Nanobody design against a dinitrogenase iron-molybdenum cofactor biosynthesis domain-containing protein

Target, from a Deltaproteobacteria bacterium: MVGKMSETVVAIPEFNGIVAPRLDCASKIIIAHLQNGQIKDKQELNLNNVNPYQLIGILTEKGVQKVICYHLCRRDWYSLRANGIEVMARISGNVEEILKNLAAGKLSTSNAIPFWRKGTDGICRGKGRSRRGRRGRRWEQD

Starting nanobody, numbered sequentially along the chain: QVQLQESGGGLVQAGGSLRLSCAASGSISSINGMGWYRQAPGKQREFVAISLPRSTNYAGSVKGRFTISRDNAKNTVYLQMNSLEPEDTAVYYCNVFTELGEYWGQGTQVTVSA

In silico complex, binder last:
Amino acid sequence: MVGKMSETVVAIPEFNGIVAPRLDCASKIIIAHLQNGQIKDKQELNLNNVNPYQLIGILTEKGVQKVICYHLCRRDWYSLRANGIEVMARISGNVEEILKNLAAGKLSTSNAIPFWRKGTDGICRGKGRSRRGRRGRRWEQD
Amino acid sequence: QVQLQESGGGLVQAGGSLRLSCAASGSISSINGMGWYRQAPGKQREFVAISLPRSTNYAGSVKGRFTISRDNAKNTVYLQMNSLEPEDTAVYYCNVFTELGEYWGQGTQVTVSA
Repeated sequence: MVGKMSETVVAIPEFNGIVAPRLDCASKIIIAHLQNGQIKDKQELNLNNVNPYQLIGILTEKGVQKVICYHLCRRDWYSLRANGIEVMARISGNVEEILKNLAAGKLSTSNAIPFWRKGTDGICRGKGRSRRGRRGRRWEQD
Repeated sequence: QVQLQESGGGLVQAGGSLRLSCAASGSISSINGMGWYRQAPGKQREFVAISLPRSTNYAGSVKGRFTISRDNAKNTVYLQMNSLEPEDTAVYYCNVFTELGEYWGQGTQVTVSA
């Protein structure tokens, strides 16, 4: 139906045109508006001075409905879901191509894809690290 | 796999109330959160409410009118909807999520007549 004008707003952490390896280490996020099979608008957000709480607030204010990423830590996953933002994880590759595929309805996920297999997969390593971070290796949370 | 069964939908007059239920079954030992989304005809699915172990959040349009609650012993989430308005008319979907993924119910229709 032509009158079905629903807009999808997505965010993708990005590095050099590619999905960033980890959301918690990303320095840039792309926020894209998709409608009628097309990318209608894109904007870049610099994350260098944005803590995790600020990021969630910005994504919510901008109406982001989905985050597409490769890896994310448990803190970020829970924060996104707590604010009603869906997560498509284990997605990699060229950001522009991913956006085009999503707009065309060609990108999907399985309900049961594990985000964290075991060990320290879910531990945050980036922004919002422990104040003990003189060594800076990983979060003590979770 | 987790299976979800919603119930409690129906037709109600504006100003009325409904209570939705969603029971989770199957491989449910690791449920981290449960919530509700809704989709009106011709619109995208939108967030309604979520219950996490230490927090609850609502969409602005339903805050103060809707209340989410959980019965962890029964792995069931409820949505008490008060002061219903015609704009609340939608299919309501239960959403359950774990560290391993998320699951959606088939939906239950809520229709609010003027």

All structures and effects described here are computed predictions, unverified by experiment.

1. The first candidate combines Asn95Phe and Phe97Ser in CDR3, and predicted binding worsens. In the starting design, Asn95 hydrogen-bonds to target Arg81, while Phe97 rests against target Trp77 and Arg81. The mutations remove both a polar partner and an aromatic face, and the model cannot place the candidate reliably. Either could be responsible.

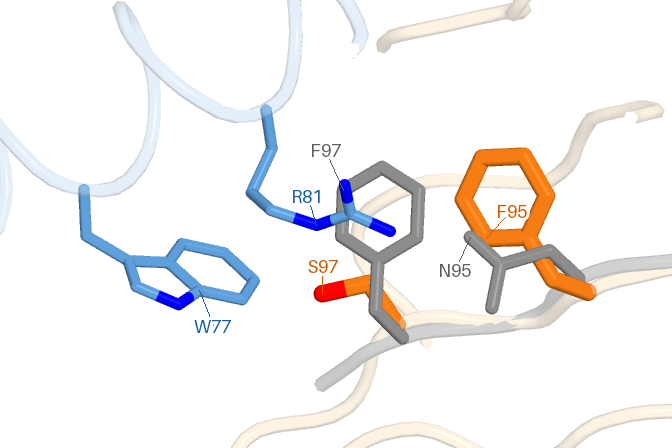
Asn95Phe and Phe97Ser on the earlier pose near target Trp77 and Arg81, with old side chains gray, new ones orange and target residues blue. Each close-up shows one of several predicted models, with close polar atoms joined by dashes; some don't hold up in repeat predictions, and the text doesn't count them.

2. For Ile50Trp, the model expects binding to fall. Ile50, in CDR2, packs against Ala82 on a target helix. No dependable pose emerges with tryptophan, whose large ring may not fit this contact.

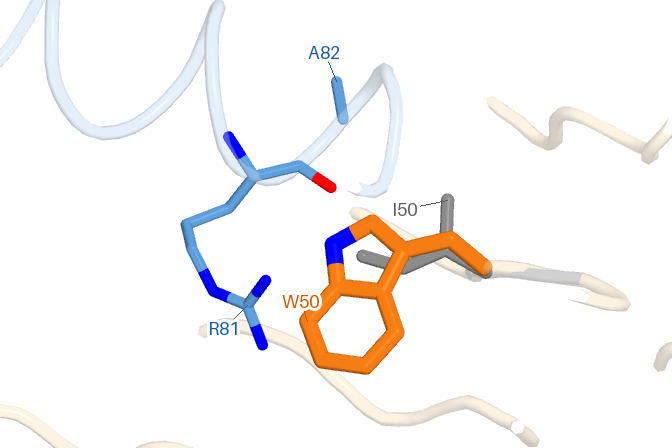
Ile50Trp on the earlier pose, with target Arg81 and Ala82.

3. For this binder, Ile50Leu with Glu99Gly is predicted to hinder binding. Leucine branches differently from the isoleucine that meets target Ala82. Glycine removes a CDR3 side chain that grazes target Arg74, Tyr78 and Trp116, and may loosen the loop. The pose becomes uncertain, and the two effects cannot be separated.

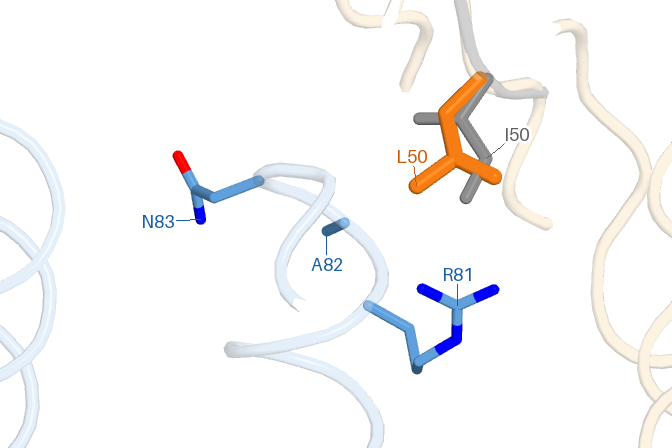
Ile50Leu on the earlier pose, with target Arg81, Ala82 and Asn83.

4. If Leu52Ile and Glu102Gln were made, binding would probably be compromised. Leu52, in CDR2, contacts target Ala82, and Glu102, in CDR3, forms a salt bridge with target Arg81. The candidate has no convincing pose. Losing the negative charge is a plausible cause, though neither mutation is tested alone.

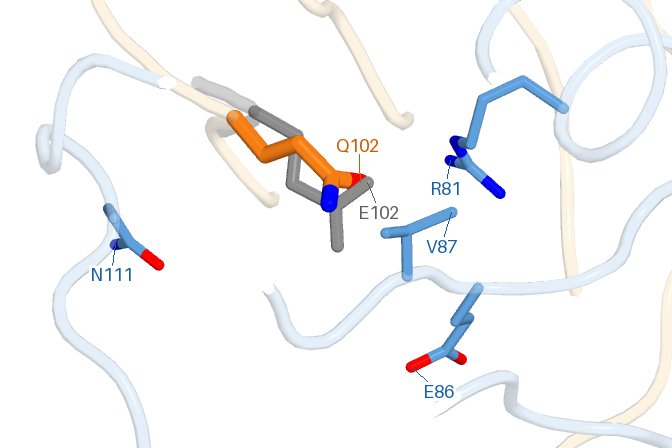
Glu102Gln on the earlier pose, with target Arg81, Glu86, Val87 and Asn111.

5. Introducing Asn95Trp lowers the binder's predicted affinity. The small amide that hydrogen-bonds to target Arg81 becomes a bulky ring, and the model settles on no clear arrangement. Together with the first candidate, this suggests that the position suits a compact polar residue.

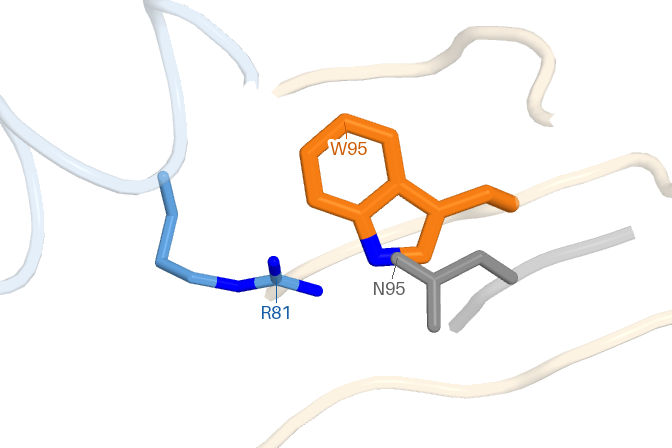
Asn95Trp, with target Arg81.

6. The next mutation is Ile50Phe, and modelled binding weakens. Isoleucine's contact with target Ala82 again gives way to an unresolved pose. Every replacement tried here is hydrophobic, so shape probably matters beyond hydrophobicity alone.

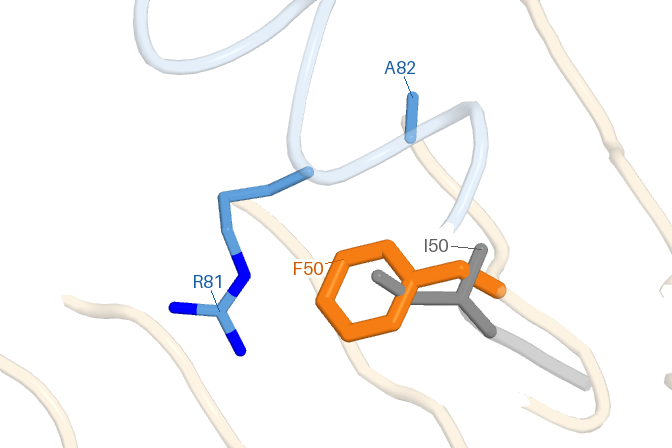
Ile50Phe, with target Arg81 and Ala82.

7. For Asn32Leu, the model expects binding to drop. Asn32, in CDR1, hydrogen-bonds to target Tyr78. Leucine is similar in size but cannot make that side-chain bond, which may be why its placement is unreliable. The starting design remains the current lead.

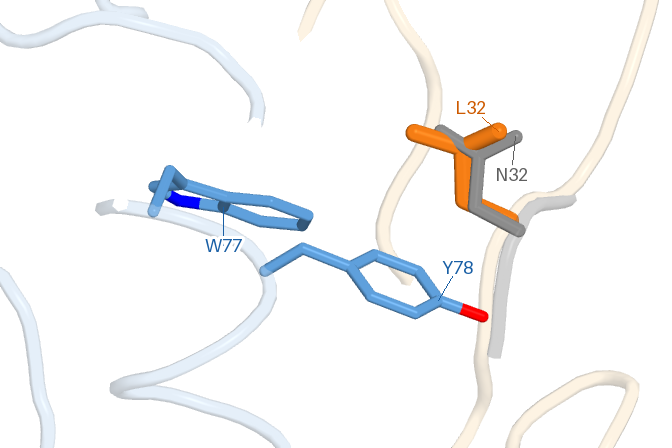
Asn32Leu, with target Trp77 and Tyr78.

8. Thr56Ile with Glu102Asp is predicted to help binding. Position 56, in CDR2, has no lasting target contact before or after. The shorter Asp102 keeps the salt bridge to target Arg81, although it lies near the like-charged target Glu86, and binder Asn32 gains packing against target Trp77. Neither mutation can take sole credit, and both enter the current lead.

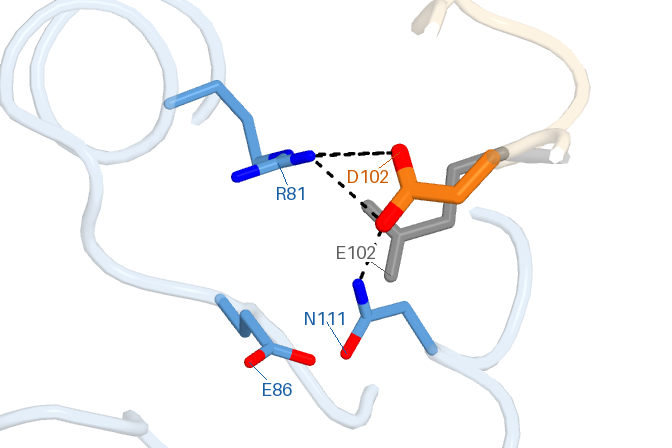
Glu102Asp, with target Arg81, Glu86 and Asn111.

9. If Asp102Pro were made, binding would probably be severely compromised. Proline removes the repulsion from target Glu86, but also gives up the salt bridge to target Arg81 and constrains the backbone. No credible pose remains. Both candidates lacking an acid here fare worse, suggesting that the charge matters.

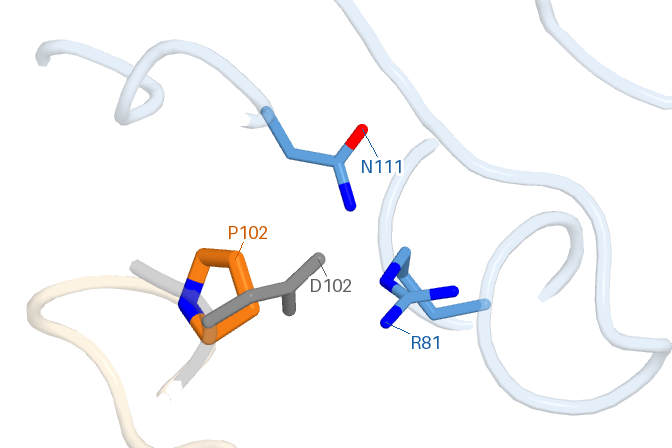
Asp102Pro on the earlier pose, with target Arg81 and Asn111.

10. Introducing Arg54Asp greatly raises predicted affinity. Neither residue at this CDR2 position steadily touches the target, and the new contacts appear in CDR3. Glu99 forms a backbone-to-backbone hydrogen bond with target Phe115, while Leu100 packs against target Asn111 and bonds to it through its own backbone. Reversing the charge may suit this arginine- and lysine-rich target, but no direct contact explains the gain. This candidate becomes the current lead.

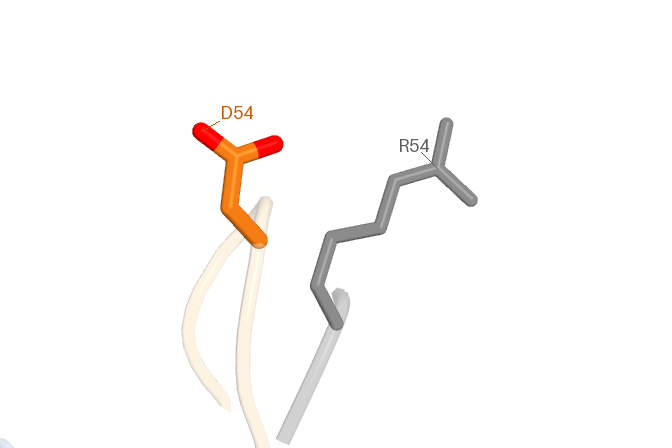
Arg54Asp, with no target residue close enough to be drawn.

11. The next candidate carries Ser55Val, and predicted binding worsens. Serine and valine at this CDR2 position both only brush target Ala82. Farther away, binder Glu99 loses its packing on target Trp77, and Leu100 its backbone bond to target Asn111. The local contacts do not account for these losses.

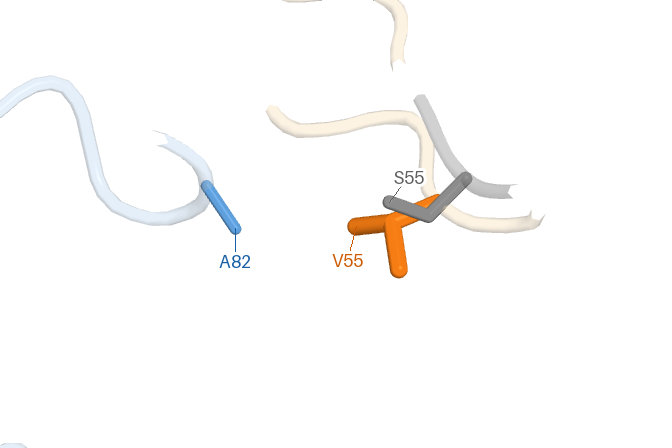
Ser55Val, with target Ala82.

12. For Gly101Ala, the model expects binding to fall sharply. Gly101, in CDR3, lightly touches target Asn111 and Phe115, whereas alanine grazes target Asn111 and Ile113. The binder shifts, losing the backbone bonds of Glu99 and Leu100 and the hydrogen bond from framework Gln44 to target Thr8. Glycine probably allows a loop shape or close approach that even a methyl group disturbs.

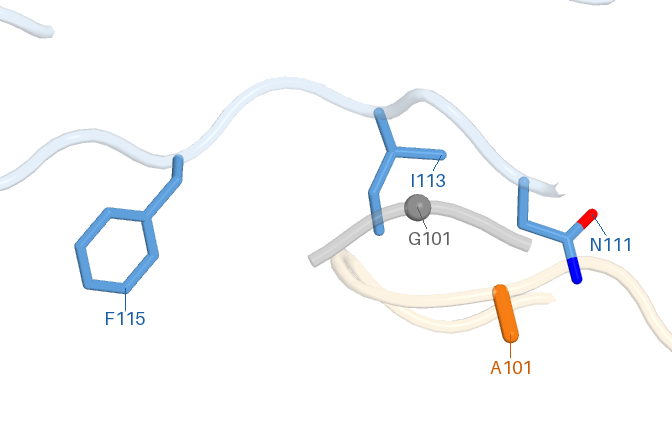
Gly101Ala, with target Asn111, Ile113 and Phe115.

13. Thr98Ser with Gly101Val is predicted to hinder binding greatly. Position 98, in CDR3, stays peripheral, trading a light touch on target Phe115 for one on Tyr78, and Val101 only skims target Ile113. The pose moves, breaking the bond from framework Tyr37 to target Arg81 and Glu99's contacts with target Trp77 and Phe115. The alanine result makes valine the likelier cause.

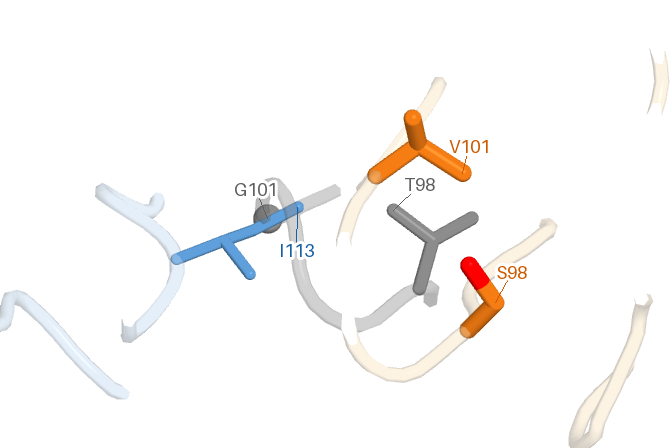
Gly101Val and Thr98Ser near target Ile113, with the old binder laid onto the new pose.

14. If Asn32Asp and Gly101Val were made, binding would probably be much weaker. Asp32 keeps the hydrogen bond to target Tyr78 but loses asparagine's packing on target Trp77 and Tyr78, and Val101 makes no stable contact. The displaced binder loses Tyr37's bond to target Arg81 and the backbone bonds of Glu99 and Leu100. With valine present, aspartate's own effect is unclear.

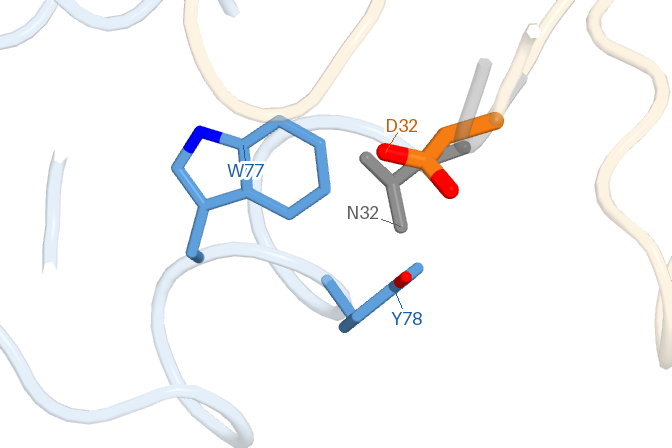
Asn32Asp, with target Trp77 and Tyr78.

15. Introducing Ser55Val with Gly101Val markedly lowers predicted affinity. Val55 glances off target Tyr78 as well as Ala82, while Val101 has no consistent partner. The pose changes again, separating binder Asn32 from target Tyr78 and breaking Tyr37's bond to target Arg81. Every candidate that replaces Gly101 shifts in position, which points to a structural role for glycine.

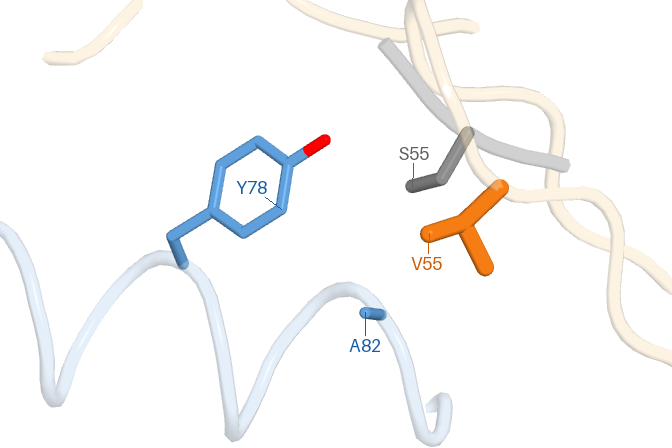
Ser55Val, with target Tyr78 and Ala82.

16. This candidate pairs Leu52Ile with Leu100Tyr, and predicted binding improves. In the current lead, Leu52 packs on target Tyr78 and Ala82, whereas Ile52 keeps only Tyr78. Tyr100 preserves leucine's backbone bond to target Asn111 and its packing on target Asn111, Ile113 and Pro114, and adds Ala112. The broader ring plausibly covers this target loop better, though its contribution is not isolated. Both mutations are kept.

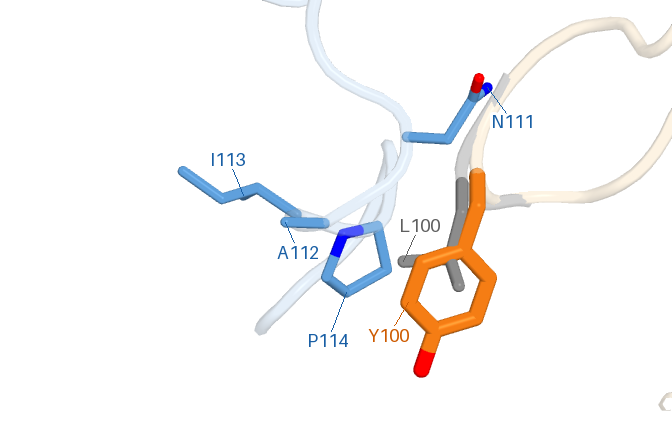
Leu100Tyr, with target Asn111, Ala112, Ile113 and Pro114.

That candidate is the best overall, carrying Leu52Ile, Arg54Asp, Thr56Ile, Leu100Tyr and Glu102Asp. Its interface is modelled with confidence, and it is predicted to bind far better than the starting design.

Final sequence: QVQLQESGGGLVQAGGSLRLSCAASGSISSINGMGWYRQAPGKQREFVAISIPDSINYAGSVKGRFTISRDNAKNTVYLQMNSLEPEDTAVYYCNVFTEYGDYWGQGTQVTVSA

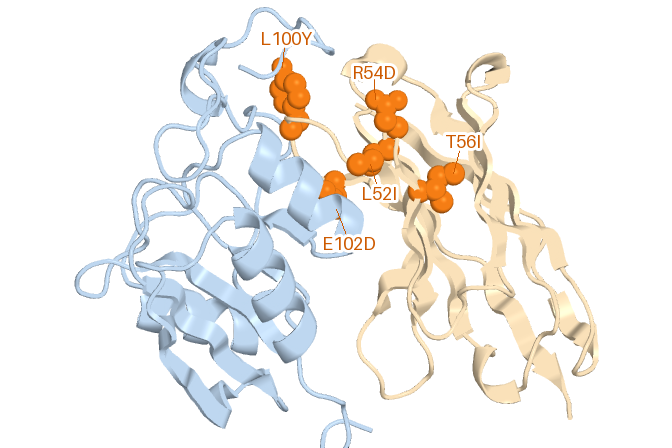
The final complex, with the target pale blue, the binder pale orange and side chains that differ from the start as orange spheres.

The predictions favor a binder that surrounds target Arg81 with an acid at 102, hydrogen-bonding partners at Asn95 and Tyr37, and the aromatic Phe97, which also covers target Trp77 and Tyr78. Nearby, they favor polar Asn32 against target Tyr78 and isoleucine at 50 against target Ala82, with Ile52 accepted beside target Tyr78.

Along the target loop from Asn111 to Trp116, the preferred arrangement has backbone hydrogen bonds from binder positions 99 and 100, a broad side chain such as tyrosine at 100, and glycine at 101. Binder Glu99 also forms a salt bridge with target Arg74. Aspartate is strongly preferred to arginine at binder position 54, despite making no steady contact.

Other modelled contacts go untested by mutation. Binder Asn57 bonds to the backbone of target Ala82, and in the framework, Gly42 and Gln44 bond to target Ser6, Gln44 also to target Thr8, Arg45 pairs with target Glu86, and Phe47 packs on target Asn83 and Gly84.

The predictions argue against aromatic rings at binder positions 50 and 95, leucine at 32, valine at 55, losing the acid at 102 and, most consistently, replacing Gly101.